# Mutating a minibinder against a gamma carbonic anhydrase family protein

The target is a gamma carbonic anhydrase family protein.

Target sequence: MAVYSLGEHHPTLEKETWVAPNAAVIGKVKMEQGSSVWFSATLRGDNELIHVGKDSNIQDGCVVHTDIGFPVNIGQRVTVGHKVMLHGCQIGDDTLVGIGSTILNGAKIGKGCLIGAHSLVLENTEIPDGSLVLGSPAKVVKEVSAVMREAMKSGPLTYKHKAMEFEKDLKEVKD

Starting binder: GEREEVRRLMRRVARLLVGDDPERAEEAARELMREADEYFPDEETREFARNFLMGEVRRLEEERRRR

The two are predicted to dock like this:
Amino acid sequence: MAVYSLGEHHPTLEKETWVAPNAAVIGKVKMEQGSSVWFSATLRGDNELIHVGKDSNIQDGCVVHTDIGFPVNIGQRVTVGHKVMLHGCQIGDDTLVGIGSTILNGAKIGKGCLIGAHSLVLENTEIPDGSLVLGSPAKVVKEVSAVMREAMKSGPLTYKHKAMEFEKDLKEVKD
Amino acid sequence: GEREEVRRLMRRVARLLVGDDPERAEEAARELMREADEYFPDEETREFARNFLMGEVRRLEEERRRR
């Protein structure tokens, strides 16, 4: 199983959640209904709480960790792309965190943001709702268009269905 | 199921594209779908969504011209 207690700290997984067999969900982690954690991802809840909101997905190879005083709070319908590093940050509803990005302690990402691939969001950075963010270090470059905000809803939608499919149909080949 | 939900979403996207700039809606739809890897986890769903979106944009443009 990919879900571990650490002393008295037990992950809480609501209904319709899914954790890939080779992921690691440890300790102070709460996964709300419809959320999923994908292959080789690590959510290490040995300091502050890691909260994964409803219908959010933590994609392959992601690392989620915290420092004392810096919990991770991931809102609803958030897509955390492959190999993203989240450390002690807050991410608003409907945000897409692009593949390979790093978001550091105290960063506060608003709702409906698009964090471009391989961005570096530095400590204590505050990003307003609806921001398109690029770069290392990351900067707000413009607003996310209404069209893009609608298109971004497809990630949480499709990953929720994909998690159900994997929960039902994924089988280890043993021979 | 998922395909019906994807159709509903792509219909909303099509309405926004045509409403925003009907003369460029098809090109804007193509640009949007060229970056679709982050939105759709598998190629089959992406192709379905793209084909449906392009069809909806063309349908809405035709309806707009008839008014």

All structures and binding effects here come from computation rather than experiment.

## V6R and L16F

In the binder's first helix, V6 grazes target L157 and T158, while L16 rests against target V147 and E150. With both mutated, predicted binding is greatly reduced, and the model finds no reliable placement for the binder. The larger side chains may crowd the interface, but their effects cannot be separated here.

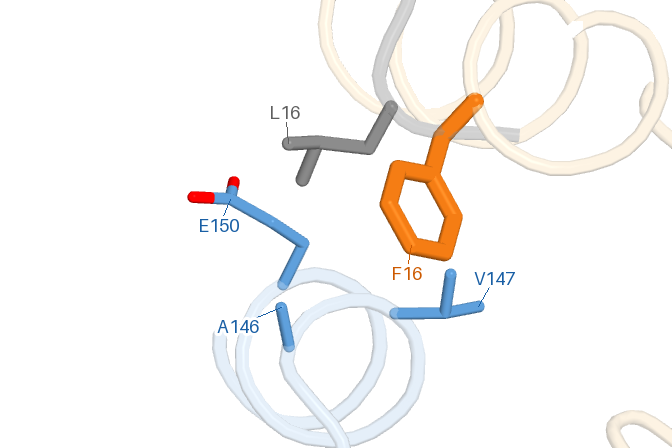
L16F beside target A146, V147 and E150, with the old side chain gray, the new one orange and target residues blue. Throughout, dashed lines are the polar contacts of just the one model drawn; a bond that most other predictions lack is treated as absent in the text.

## E5D, F40I and D42E

Binder E5 touches target L157 and hydrogen-bonds to H161. In the binder's loop, F40 meets target S154 and T158, and D42 forms a salt bridge with target K162. Predicted binding is essentially unchanged, so the starting design stays. Both acidic replacements keep their partners, probably because the charge is preserved, while I40 reaches only S154.

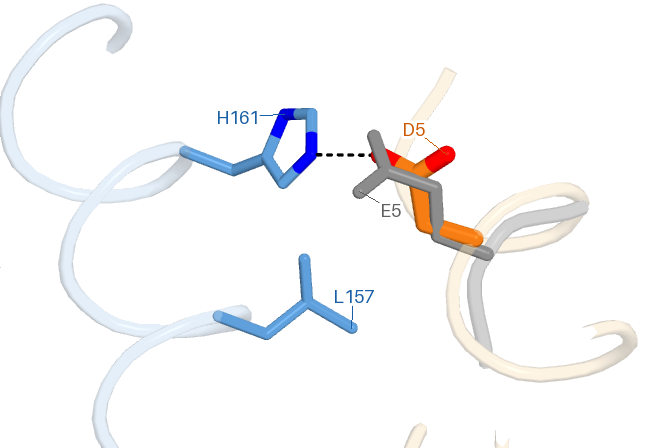
E5D with target L157 and H161.

## E5D and L16P

This variant shortens E5, which contacts target L157 and H161, and replaces L16, which lies against target V147 and E150. By the model, it is far less likely to bind. No dependable complex emerges. Since E5D is tolerated in the previous variant, suspicion falls on proline, which lacks the backbone NH that a helix uses for hydrogen bonding.

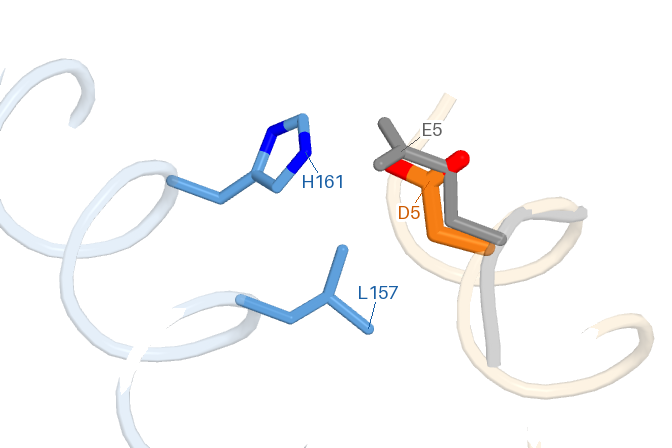
E5D overlaid on the earlier design's pose, near target L157 and H161.

## E5K and L9M

E5 hydrogen-bonds to target H161, and L9, a helical turn away, sits against target E150, K153 and S154. Predicted binding is sharply reduced, leaving no trustworthy contacts to inspect. Either the charge reversal or the more flexible methionine could be responsible.

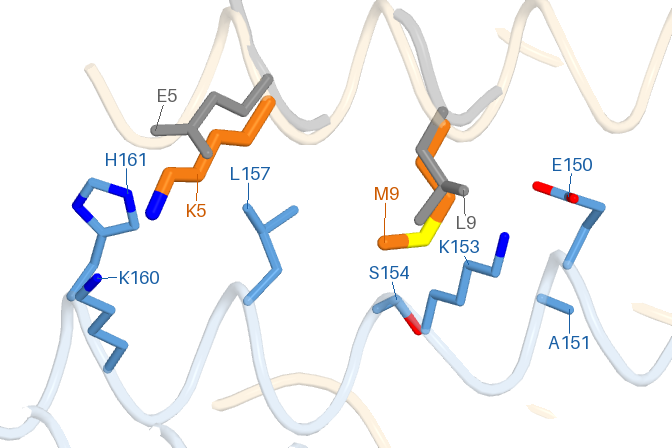
L9M and E5K overlaid on the earlier design's pose, near target E150, K153, S154, L157 and H161.

## E2F and L17I

At opposite ends of the binder's first helix, E2 touches target H161 and L17 touches target V147. Predicted binding is improved, and this variant becomes the best design so far. F2 spreads across target L157, T158 and H161, while I17 stays on V147. The ring's wider coverage is a plausible cause, although neither mutation is tested alone.

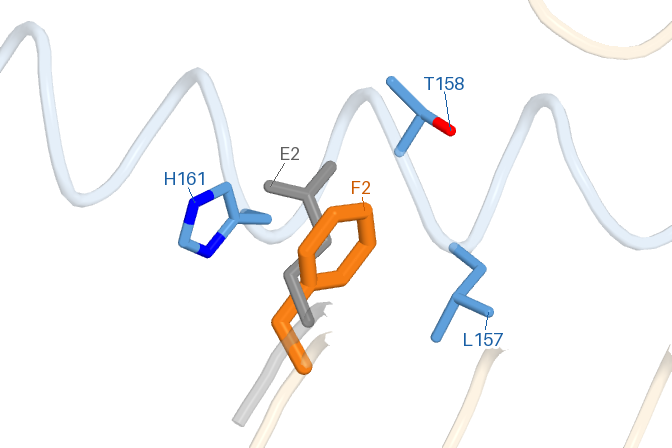
E2F with target L157, T158 and H161.

## F2Y, L16W and F40Q

F2 covers target L157, T158 and H161, L16 meets target V147 and E150, and F40 touches target S154. The triple mutant is much less likely to bind, according to the model, and its position is uncertain. Tryptophan may be too bulky, or the added polarity at positions 2 and 40 may be costly to bury.

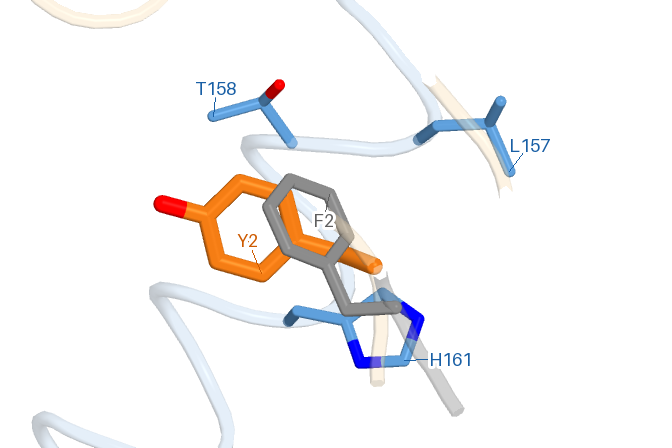
F2Y beside target L157, T158 and H161.

## F2R, G19P and D37E

F2 lies on target L157, T158 and H161, whereas binder G19 and D37 have no consistent target partner. The result is a large reduction in predicted binding, with no credible bound arrangement. Arginine removes the aromatic ring, and proline could distort the end of the first helix even without touching the target.

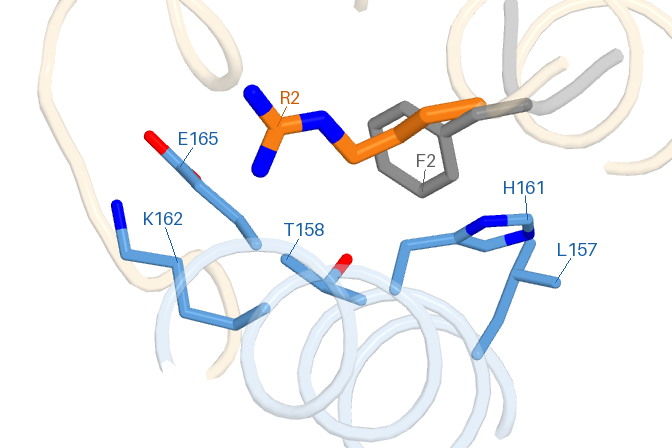
F2R with target L157, T158, H161, K162 and E165.

## R12H and Y39S

R12 forms a salt bridge with target E150. Y39, in the binder's second helix, leans on target M148 and M152 and makes backbone-mediated hydrogen bonds with S154 and G155. Predicted binding is greatly reduced. H12 still touches E150 but lacks the salt bridge, and S39 only skims the surface. Losing the charge pair, the ring or both probably explains the drop.

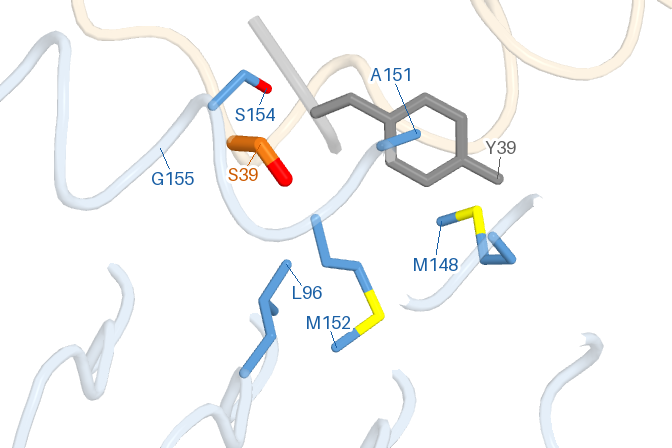
Y39S among target L96, M148, A151, M152, S154 and G155.

## Y39F

This mutation removes just the hydroxyl from Y39, the ring against target M148 and M152. The model rates binding as more likely, and the variant is now the best design so far. F39 adds contacts with target L96 and A151, and a backbone hydrogen bond to T158 replaces those to S154 and G155. This nonpolar patch seems to prefer a large side chain without a polar tip.

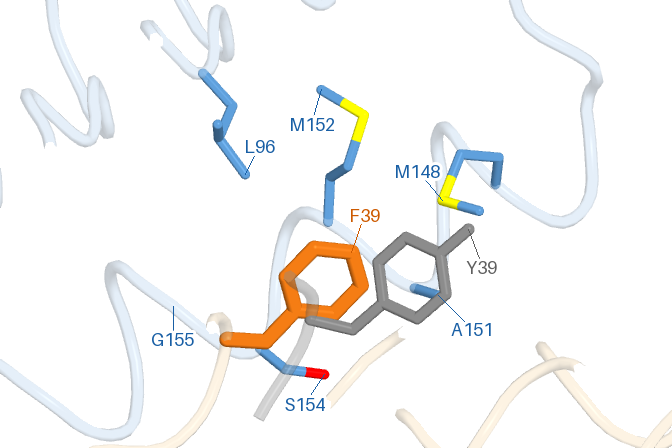
Y39F among target L96, M148, A151, M152, S154 and G155.

## L16F and L32I

L16 contacts target V147 and E150, while L32, in the binder's second helix, fits against target V147, M148 and A151. Predicted binding is reduced. F16 additionally reaches target A146, but I32 keeps only V147, and binder L9 and R12 lose their packing against target E150. Isoleucine, branched nearer the backbone, may not fill the space as leucine does, and the new ring may shift its neighbors.

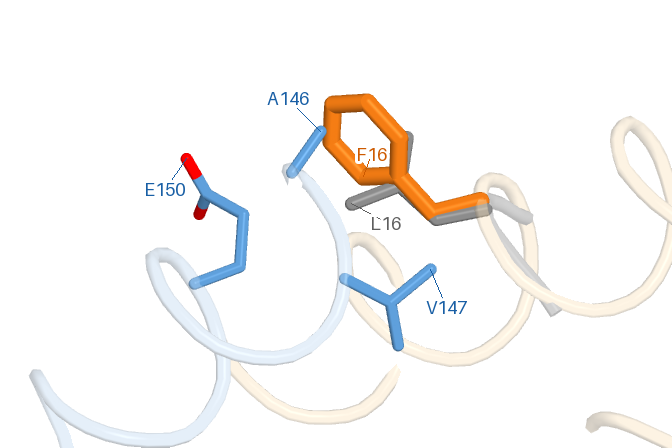
L16F with target A146, V147 and E150.

## L9V and E38I

L9 spans target E150, K153 and S154, and E38 brushes target L96 and I99. These mutations leave predicted binding about the same, and neither is kept. V9 retains only E150, while I38 takes over the L96 contact from binder F39. Gains and losses may roughly cancel.

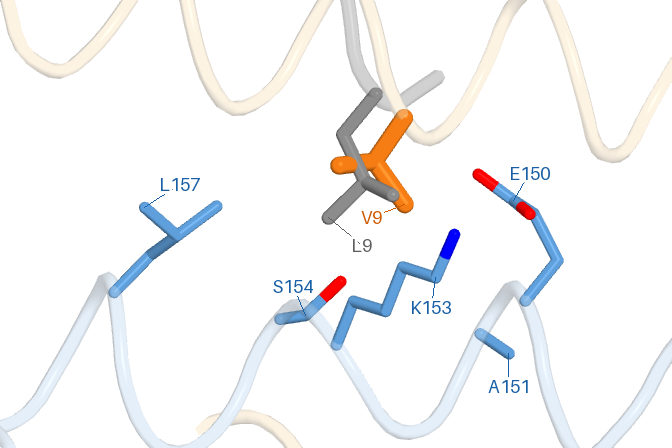
L9V near target E150, A151, K153, S154 and L157.

## V13A and L32S

V13 sits against target E150 and A151, and L32 against target V147, M148 and A151. Shrinking both makes binding far less likely in the model, which cannot settle on a complex. The smaller side chains probably leave a gap where the binder's helices meet the target.

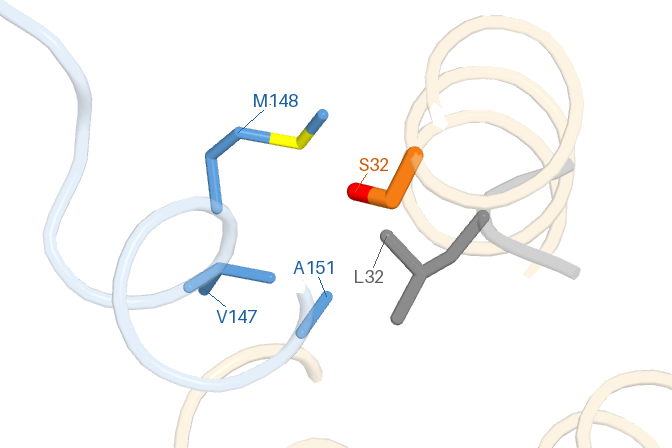
L32S with target V147, M148 and A151.

## F2P and L9I

F2 rests on target L157, T158 and H161, and L9 on target E150, K153 and S154. Predicted binding is improved, making this the best design so far. Yet P2 touches only H161 and I9 gives up E150, so the contacts do not explain the gain. Proline is generally well tolerated at the very start of a helix, which may distinguish this mutation from L16P.

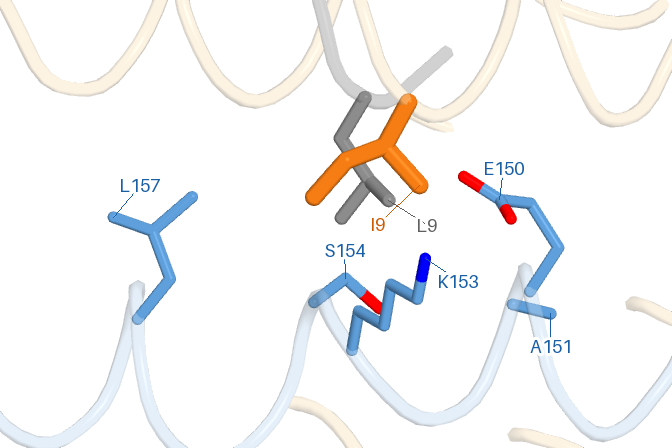
L9I near target E150, A151, K153, S154 and L157.

## P2F, I9L and P41A

This variant reverts P2, on target H161, and I9, on target K153 and S154. It also mutates binder loop residue P41, which touches target T158, Y159 and K162. By the model, binding is more likely, and all three mutations are carried forward. F2 regains L157 and T158, while A41 keeps proline's partners and adds a backbone hydrogen bond to T158.

Only P41A separates this design from the earlier Y39F variant, so it accounts for the gain over that design. The backbone NH that alanine supplies is a likely reason.

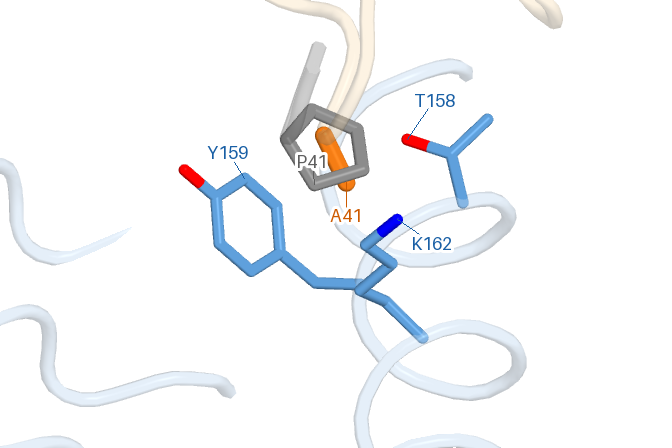
P41A with target T158, Y159 and K162.

## F2N, L9M and A41S

F2 covers target L157, T158 and H161, L9 meets target K153 and S154, and A41 nestles against target T158, Y159 and K162. Predicted binding is much reduced, and no convincing pose remains. Polar side chains at positions 2 and 41 may pack poorly, though L9M also appears in an earlier large drop.

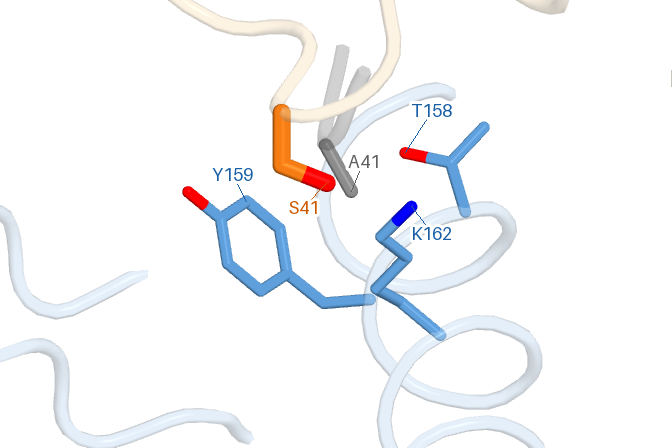
A41S overlaid on the earlier design's pose, near target T158, Y159 and K162.

## F2N, R12Y and F40L

R12 pairs with target E150 while lying near the like-charged target K153. F2 contacts target L157, T158 and H161, and F40 contacts target S154 and T158. The model finds this variant far less likely to bind and cannot place it reliably. Any relief of repulsion from K153 is presumably outweighed by losing the salt bridge or the phenylalanine rings.

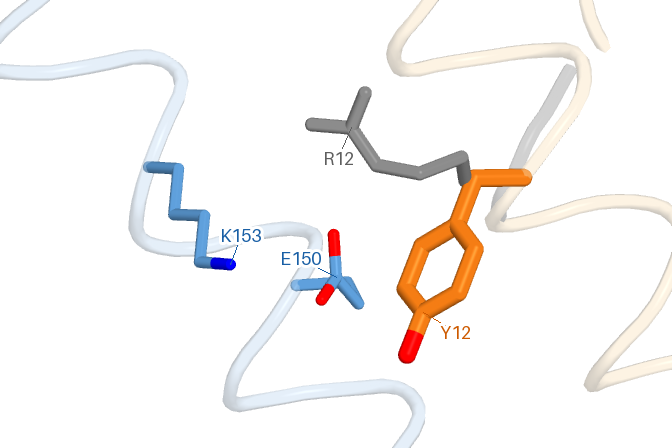
R12Y overlaid on the earlier design's pose, near target E150 and K153.

## V13K, D20I and F39Q

V13 touches target E150, D20 grazes target V147, and F39 lies among target L96, M148, A151 and M152. Predicted binding is severely reduced, with no well-defined complex. Glutamine probably suits the nonpolar patch poorly, and lysine may not fit in valine's space, but no mutation is isolated.

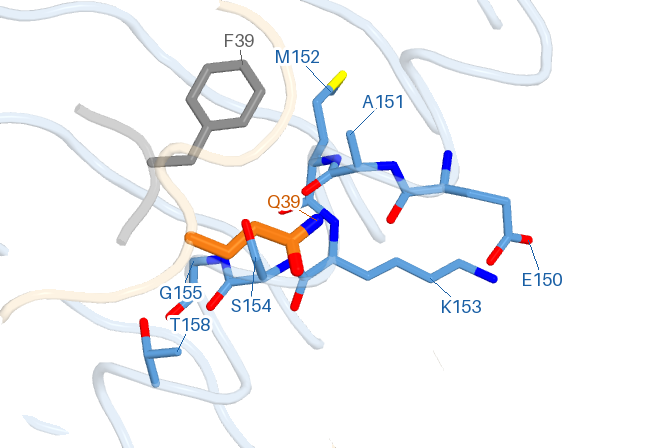
F39Q overlaid on the earlier design's pose, near target A151, M152, S154, G155 and T158.

## The design with E2F, L17I, Y39F and P41A

The best design overall has this sequence: GFREEVRRLMRRVARLIVGDDPERAEEAARELMREADEFFADEETREFARNFLMGEVRRLEEERRRR

Its predicted binding is greatly improved over the start, and its interface is modelled with confidence.

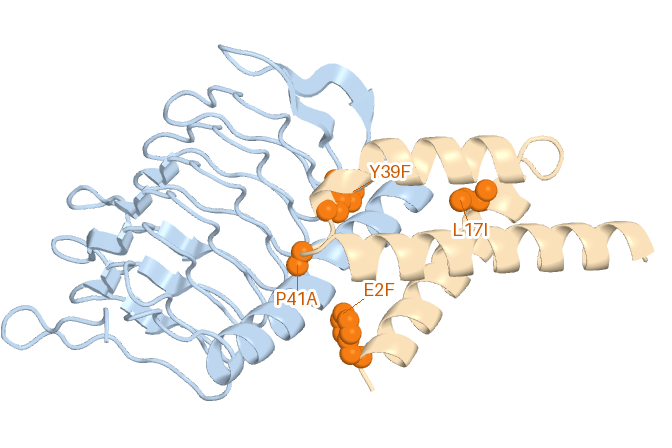
The whole final complex, with the target pale blue, the binder pale orange and side chains that differ from the start as orange spheres.

## What this target wants from a binder

The predictions favor mostly nonpolar side chains along the target helix from V147 to K162. The clearest preferences are phenylalanine at binder position 39, against target L96, M148, A151 and M152, and alanine at position 41, with its backbone hydrogen bond to target T158.

Evidence elsewhere comes from combined mutations and is less certain. It favors aliphatic residues at binder positions 13, 16, 17 and 32, around target V147 to A151, and leucine or isoleucine at position 9. Phenylalanine at position 2 covers target L157, T158 and H161, although proline is also accepted, and binder F40 covers target S154 and T158. Complementary charges complete the modelled interface, with binder R12 facing target E150 and an acidic residue at position 42 facing target K162.

The predictions disfavor variants that put small or polar residues at binder positions 32 and 39, aromatic rings or proline at 16, or arginine or asparagine at 2, as well as those that give up the salt bridge at 12.